Q: How does a small protein grip a helix that is charged at one end and greasy at the other? That is the problem at this site on Stage III sporulation protein AB from Bacillaceae.

The target: MKWMGMILILFSATALGFYYSRRFAERPQQLRHLQAAFEMLETDVLYRLERLSDSFYRIGSTIPKPIGPLFHIAAEELDRSDGLPTEQCWERALRRIWPETSLKEKEQEVLLQFGHSLGNSDRESQVKHIRALLRHLQVEEELAREEQLKYEKMSRTLGFLGGLFVVILLF

The starting minibinder: SPADALKALGNPSPEQTRAALAMTVLQARIRILEAGDDPDLSPKEVDDKTDEIFEEAGDDLARILEIAN

A model of the two together, with the target as the first chain:
Amino acid sequence: MKWMGMILILFSATALGFYYSRRFAERPQQLRHLQAAFEMLETDVLYRLERLSDSFYRIGSTIPKPIGPLFHIAAEELDRSDGLPTEQCWERALRRIWPETSLKEKEQEVLLQFGHSLGNSDRESQVKHIRALLRHLQVEEELAREEQLKYEKMSRTLGFLGGLFVVILLF
Amino acid sequence: SPADALKALGNPSPEQTRAALAMTVLQARIRILEAGDDPDLSPKEVDDKTDEIFEEAGDDLARILEIAN
């Protein structure tokens, strides 16, 4: 029974370290999903003649949460058609999903500016703004990935060593 | 180092051996935390240093157990 207790402590501490390390994976993943979503939108704006809401529904069904729902909610706002500007529909969607994301305030600002461009710019300017947004997201994803690498193994190793320390003291 | 201190005793008690093991693990955790807090280290460098510290700690633990036998 003593040996089973030691194994359980080590396993639990290591599992906690792995669980904690996963929180650093969320941000780069969400940034990748945003990039994929805006790449789809760029293609739709350049080459497809469909309603913006139809493009947003397609993107929302393809991209995992929490990023997919941003576009799905925006599409619902646009289809509600109560006279709201496109920018306001986008802003409502963004504010609604924001608490569920691991995005930082600077991404929120850039995404809000996209909404302004979407409602007030011609198609060529919209594509240019999407490309600028993609460049920003690519830089931020790289920085987030570097942060993930820094803390992922460290968190796992600290978890195991913490469990080992407890085991040494108890047994 | 805890292993060297234990070797200097020549006939370590079980309690002294346990203390050396615990100190070795604690020192490894402190070194990893210091590496993670170092602003001059890149993410890859922190990752590599974590591996190095972990390997060194393992070697030291093995030495302590060998001395105690």

A: The binder's second helix lies along the target's hydrophobic stretch, from Met154 to Ile168. Its third helix meets the charged end, where binder Asp47 and Asp51 form salt bridges with target Lys153. All structures and binding effects here are computed predictions, not measurements.

Q: What does L33F+T50N do to the binder?

A: Predicted affinity is lower. Binder Leu33 rests against target Leu158, and Thr50 against target Lys153 and Thr157. A bulkier ring or a more polar amide may fit poorly, but the mutant cannot be placed reliably.

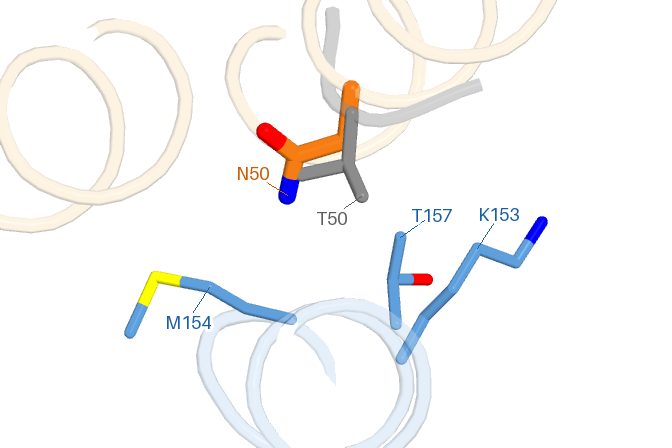
T50N overlaid on the incumbent's pose, with the old side chain gray, the new one orange, and target Lys153, Met154 and Thr157 blue. Throughout, dashed lines are the polar contacts of just the one model drawn; the text follows the consensus of the predictions, so the two can differ.

Q: And R18D+L21V?

A: It underperforms in silico. Both original side chains reach target Ile168. Shorter ones might fall short, though the mutant's binding geometry is uncertain.

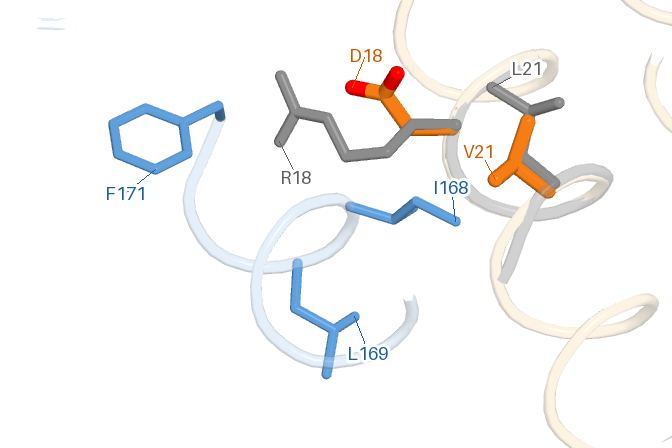
R18D+L21V overlaid on the incumbent's pose near target Ile168, Leu169 and Phe171.

Q: What about D47S?

A: Predicted affinity is far higher, making this the incumbent. Serine gives up the salt bridge and only grazes target Lys153, while binder Pro43 gains target Glu147 and binder Val46 gains target Met154. A small neutral residue may let the helix settle better, and exposed salt bridges often contribute little.

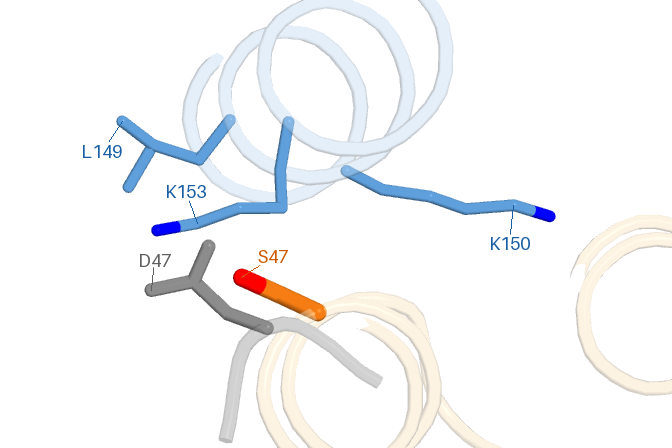
D47S beside target Leu149, Lys150 and Lys153.

Q: How does A28Q fare?

A: The modelled interaction gets much weaker. Binder Ala28 skims target Leu161, so a longer polar side chain may be unwelcome there. No dependable pose is available to confirm that.

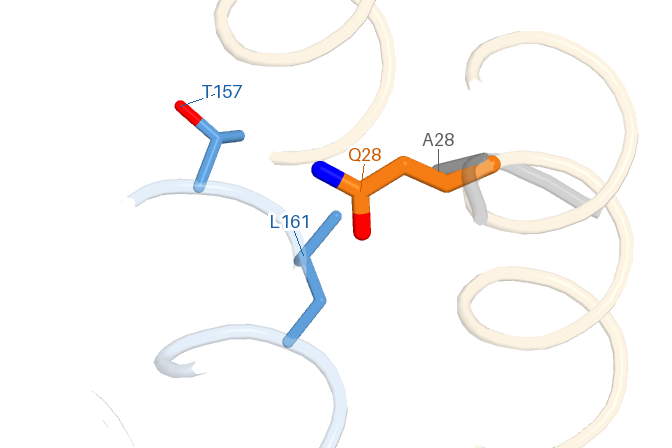
A28Q overlaid on the incumbent's pose near target Thr157 and Leu161.

Q: What comes of L26N+R29I?

A: It outperforms the incumbent in silico and replaces it. Binder Arg29 touches target Leu158, Leu161 and Gly162 and hydrogen-bonds to the Leu158 backbone; isoleucine keeps only Leu161. Binder Asn26 meets target Phe165, which leucine by now only brushes. Removing a charge from greasy surroundings may outweigh the lost contacts, but neither mutation is tested alone.

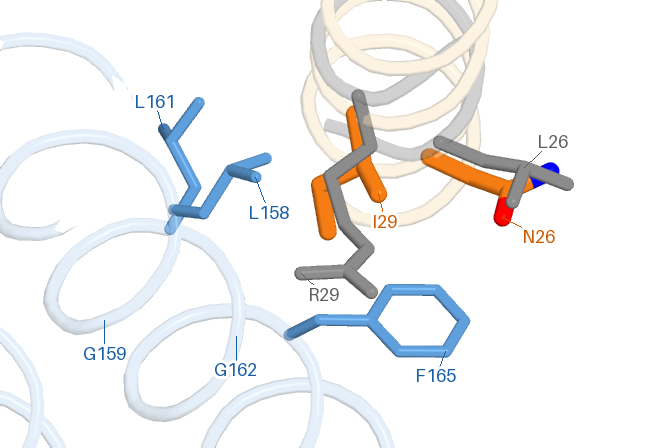
L26N+R29I with target Leu158, Leu161, Gly162 and Phe165.

Q: And R18I+A22V+L33Q?

A: Predicted affinity is much lower. Binder Val22 adds target Ile168 and Leu169 to its Phe165 contact. However, binder position 18 loses Ile168 and a hydrogen bond to the target's Phe171 backbone, and Gln33 nearly lets go of target Leu158. Those losses, or crowding by valine, could be responsible.

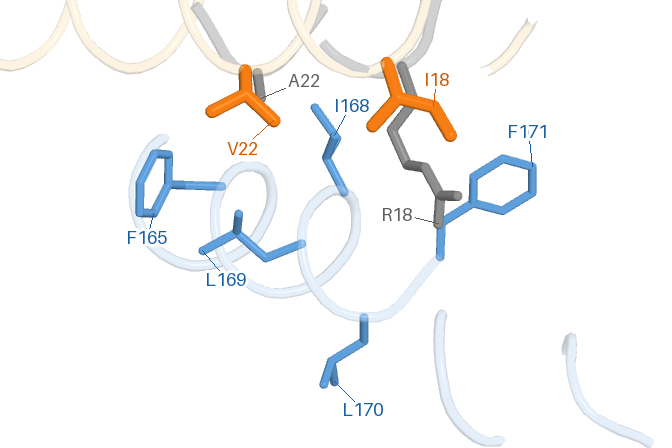
R18I+A22V with target Phe165, Ile168, Leu169 and Phe171.

Q: What does V25T do?

A: It is predicted to be harmful. Binder Val25 nestles among target Leu161, Leu164 and Phe165. Threonine swaps a methyl for a hydroxyl and loses Leu164 in this design, which may account for the cost.

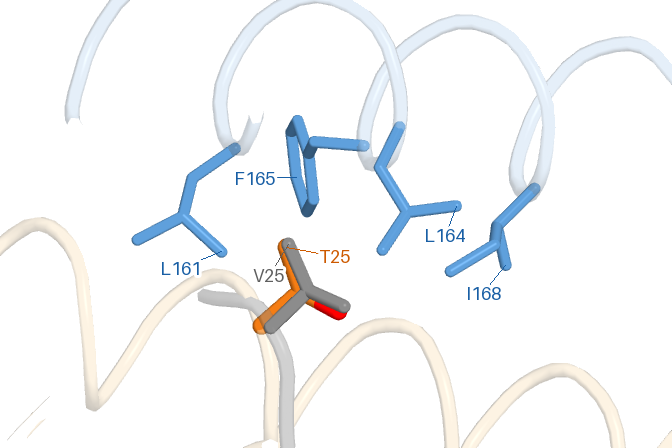
V25T among target Leu161, Leu164, Phe165 and Ile168.

Q: How about A22R+I32N+S47A?

A: It underperforms badly in silico, with no trustworthy pose. Binder Ala22 faces target Phe165, and Ile32 faces target Met154 and Leu158, so a charge and an amide plausibly suit those hydrophobic spots poorly. Binder Ser47 has little contact to lose.

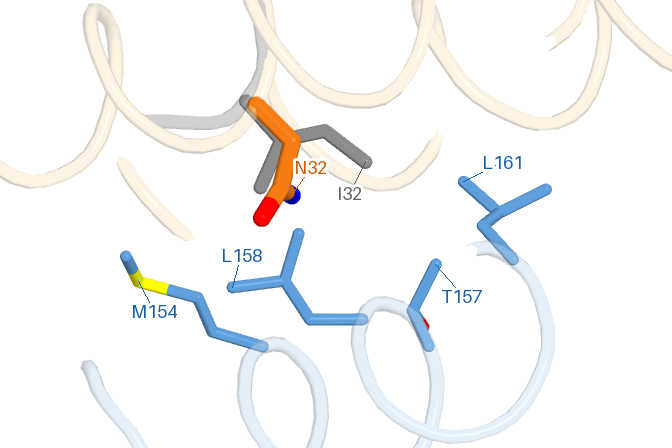
I32N overlaid on the incumbent's pose near target Met154, Thr157 and Leu158.

Q: And V25L+P43L+K44E?

A: The modelled interaction gets far weaker. Binder Leu25 loses target Leu161. Binder Leu43 keeps target Lys150 but trades Glu146 and Leu149 for Glu147 and Tyr151, while binder position 44 moves from Leu149 to Lys150. The larger residues may shift the binder's seating.

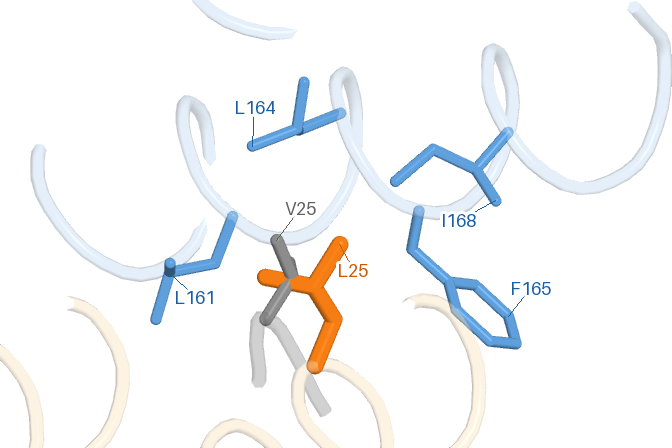
V25L among target Leu161, Leu164, Phe165 and Ile168.

Q: What happens with G36Y?

A: Predicted affinity is sharply lower. Binder Gly36 hydrogen-bonds through its backbone to target Lys150. Tyrosine loses that bond, though it contacts target Lys150, Tyr151 and Met154 and hydrogen-bonds to Tyr151. Binder Pro43 also loses target Leu149, suggesting that the ring disturbs a close fit.

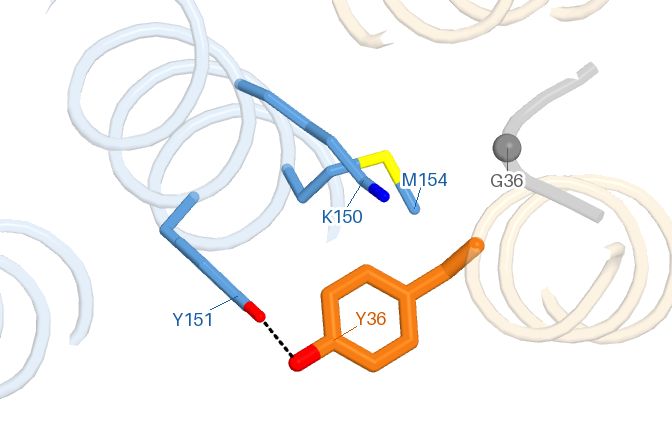
G36Y beside target Lys150, Tyr151 and Met154.

Q: What about M23Q+V25T+N26L?

A: The combination is predicted to be helpful and becomes the incumbent. Binder Gln23, like methionine, makes no lasting target contact. Restored Leu26 keeps target Phe165, and this time Thr25 retains target Leu161, Leu164 and Phe165. Since V25T alone is unfavorable, its companions presumably compensate or change its setting, but the unchanged contacts do not explain the gain.

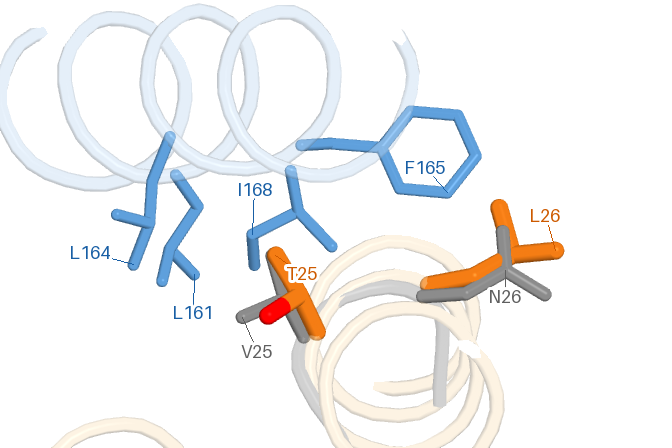
V25T+N26L with target Leu161, Leu164 and Phe165.

Q: How does R18L+L26K compare?

A: Predicted affinity is about the same, so the incumbent stays. Binder Leu18 keeps target Phe171 but loses Ile168. Binder Lys26 still lies against target Phe165, perhaps using its hydrocarbon stem as leucine would.

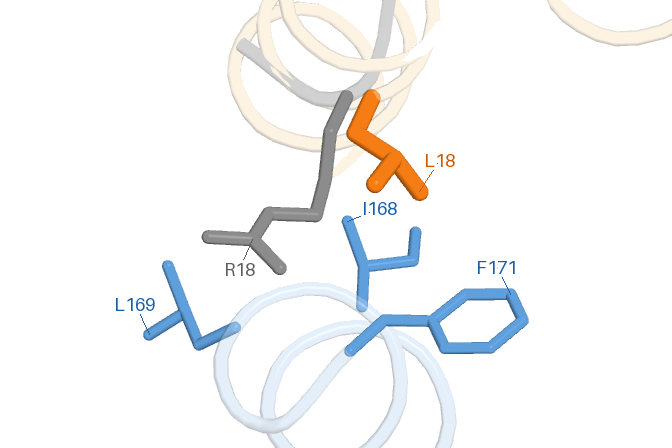
R18L near target Ile168, Leu169 and Phe171.

Q: And F54M?

A: It is predicted to be harmless, but is not carried forward. Methionine covers the same target residues, Thr157, Phe160 and Leu161, suggesting that hydrophobic bulk serves here without an aromatic ring.

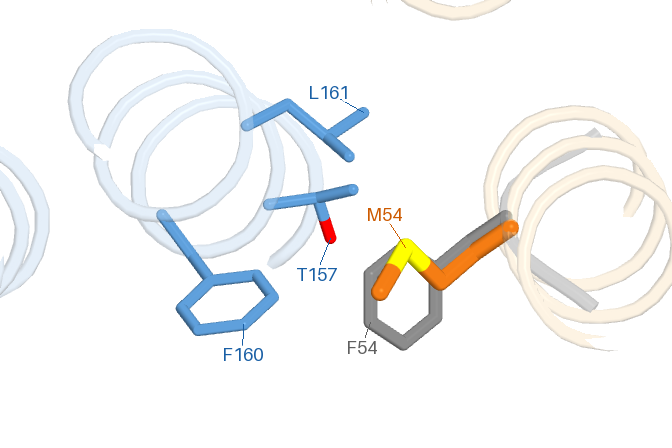
F54M against target Thr157, Phe160 and Leu161.

Q: What does L21I+L33R+V46I give?

A: The modelled interaction gets weaker. Binder Ile21 and Ile46 preserve contacts with target Ile168 and Lys150 respectively, whereas Arg33 abandons target Leu158. That lost hydrophobic contact is a plausible cause, though not an isolated one.

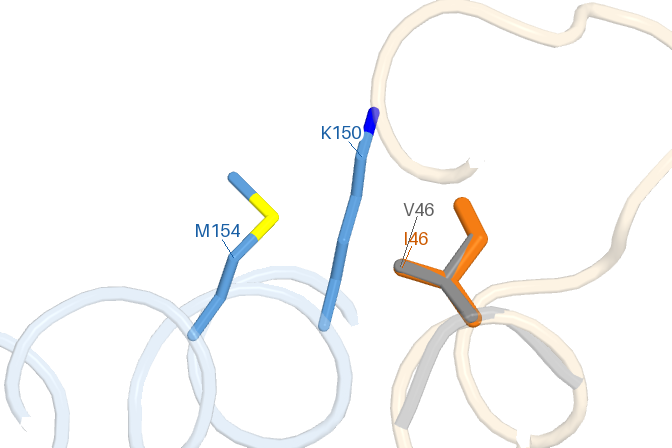
V46I beside target Lys150 and Met154.

Q: How about L26V+A28F+P43M?

A: It underperforms by a wide margin in silico. Binder Val26 keeps target Phe165, Phe28 still only skims target Leu161, and Met43 trades target Leu149 for Glu147. Contacts grow elsewhere, so they offer no clear explanation; added bulk or losing proline's rigidity may matter.

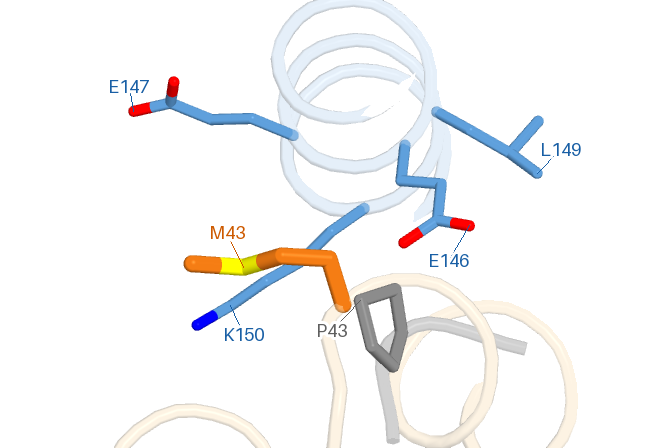
P43M near target Glu146, Glu147, Leu149 and Lys150.

Q: And P43R+L61F?

A: Predicted affinity is far lower. Binder Arg43 loses target Leu149 and brings a positive charge close to target Lys150. Binder Phe61 engages target Leu164 and Ile168, where leucine scarcely reaches Leu164. Repulsion may contribute, but the designs with uncharged replacements for Pro43 also fare poorly.

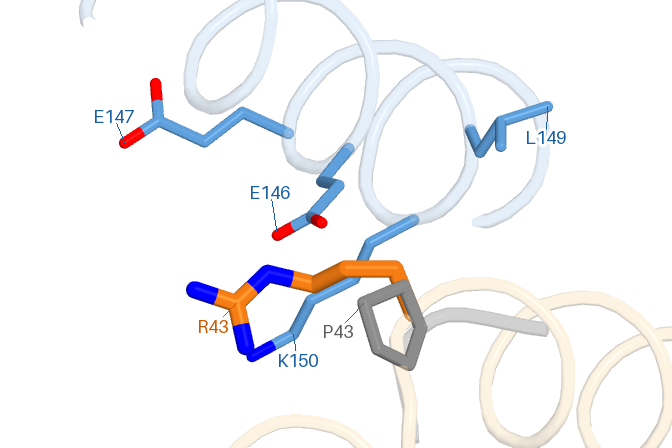
P43R near target Glu146, Glu147, Leu149 and Lys150.

Q: What follows from G36S+K44G+S47H?

A: The modelled interaction is essentially unchanged, and the incumbent stands. Binder Ser36 keeps the backbone bond to target Lys150 and adds Met154. Binder His47 leans more fully on target Leu149, position 44 remains marginal, and Leu33 loses target Leu158. Gains and losses may cancel.

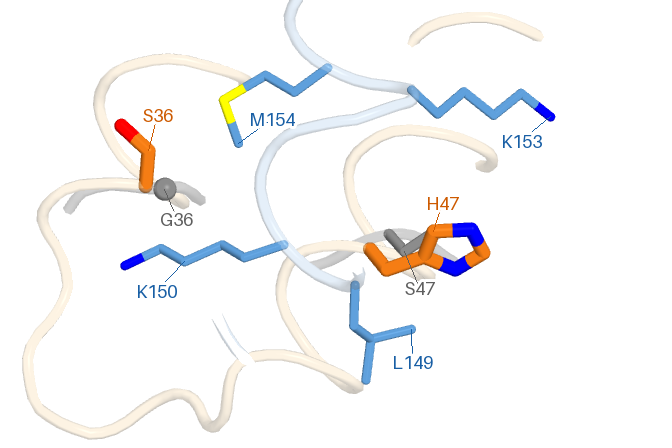
G36S+S47H with target Leu149, Lys150, Lys153 and Met154.

Q: What about D51N?

A: It ties with the incumbent in silico and is not adopted. Asparagine loses the salt bridge and most contact with target Lys153, implying that this charge pair adds little.

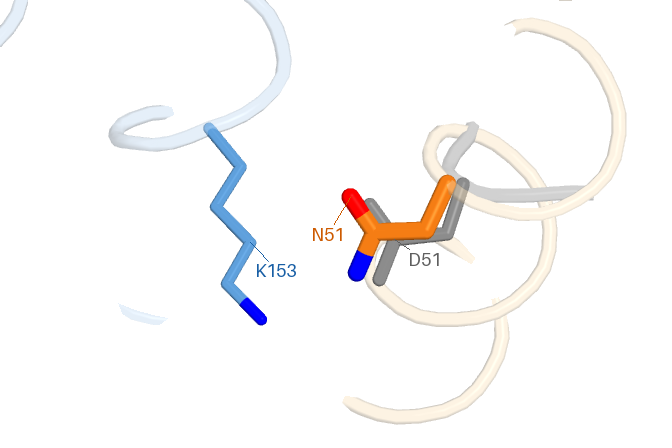
D51N beside target Lys153.

Q: Which design is best overall?

A: The one carrying M23Q+V25T+R29I+D47S, with position 26 back to leucine. Its predicted affinity is far higher than the starting design's, and its interface is modelled with confidence.

Its sequence: SPADALKALGNPSPEQTRAALAQTTLQAIIRILEAGDDPDLSPKEVSDKTDEIFEEAGDDLARILEIAN

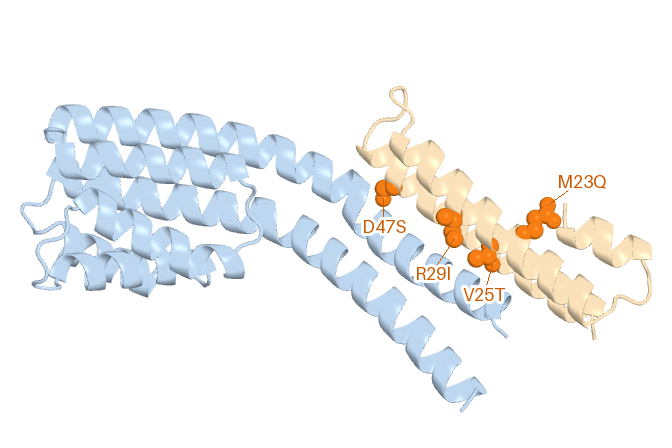
The final complex, with the target pale blue, the binder pale orange and side chains that differ from the start as orange spheres.

Q: What does this target want from a binder?

A: The predictions favor a mostly hydrophobic face of moderate-sized side chains. Binder Leu21 covers target Ile168, while Ala22, Thr25 and Leu26 gather around target Phe165. Binder Ile29, Ile32 and Leu33 cover target Leu161, Met154 and Leu158, and phenylalanine or methionine at 54 covers target Thr157, Phe160 and Leu161. Threonine at 25 is favored only in combination, and positions 18 and 26 allow some variety.

At the charged end, they favor close fit over salt bridges: proline at binder position 43, glycine or serine at 36 with its backbone bond to target Lys150, and serine over aspartate at 47, the clearest single gain. They argue against tyrosine at 36 and larger residues at 28. Less certainly, because those mutations come in groups, they also argue against replacing Pro43 or putting polar side chains at 32 and 33.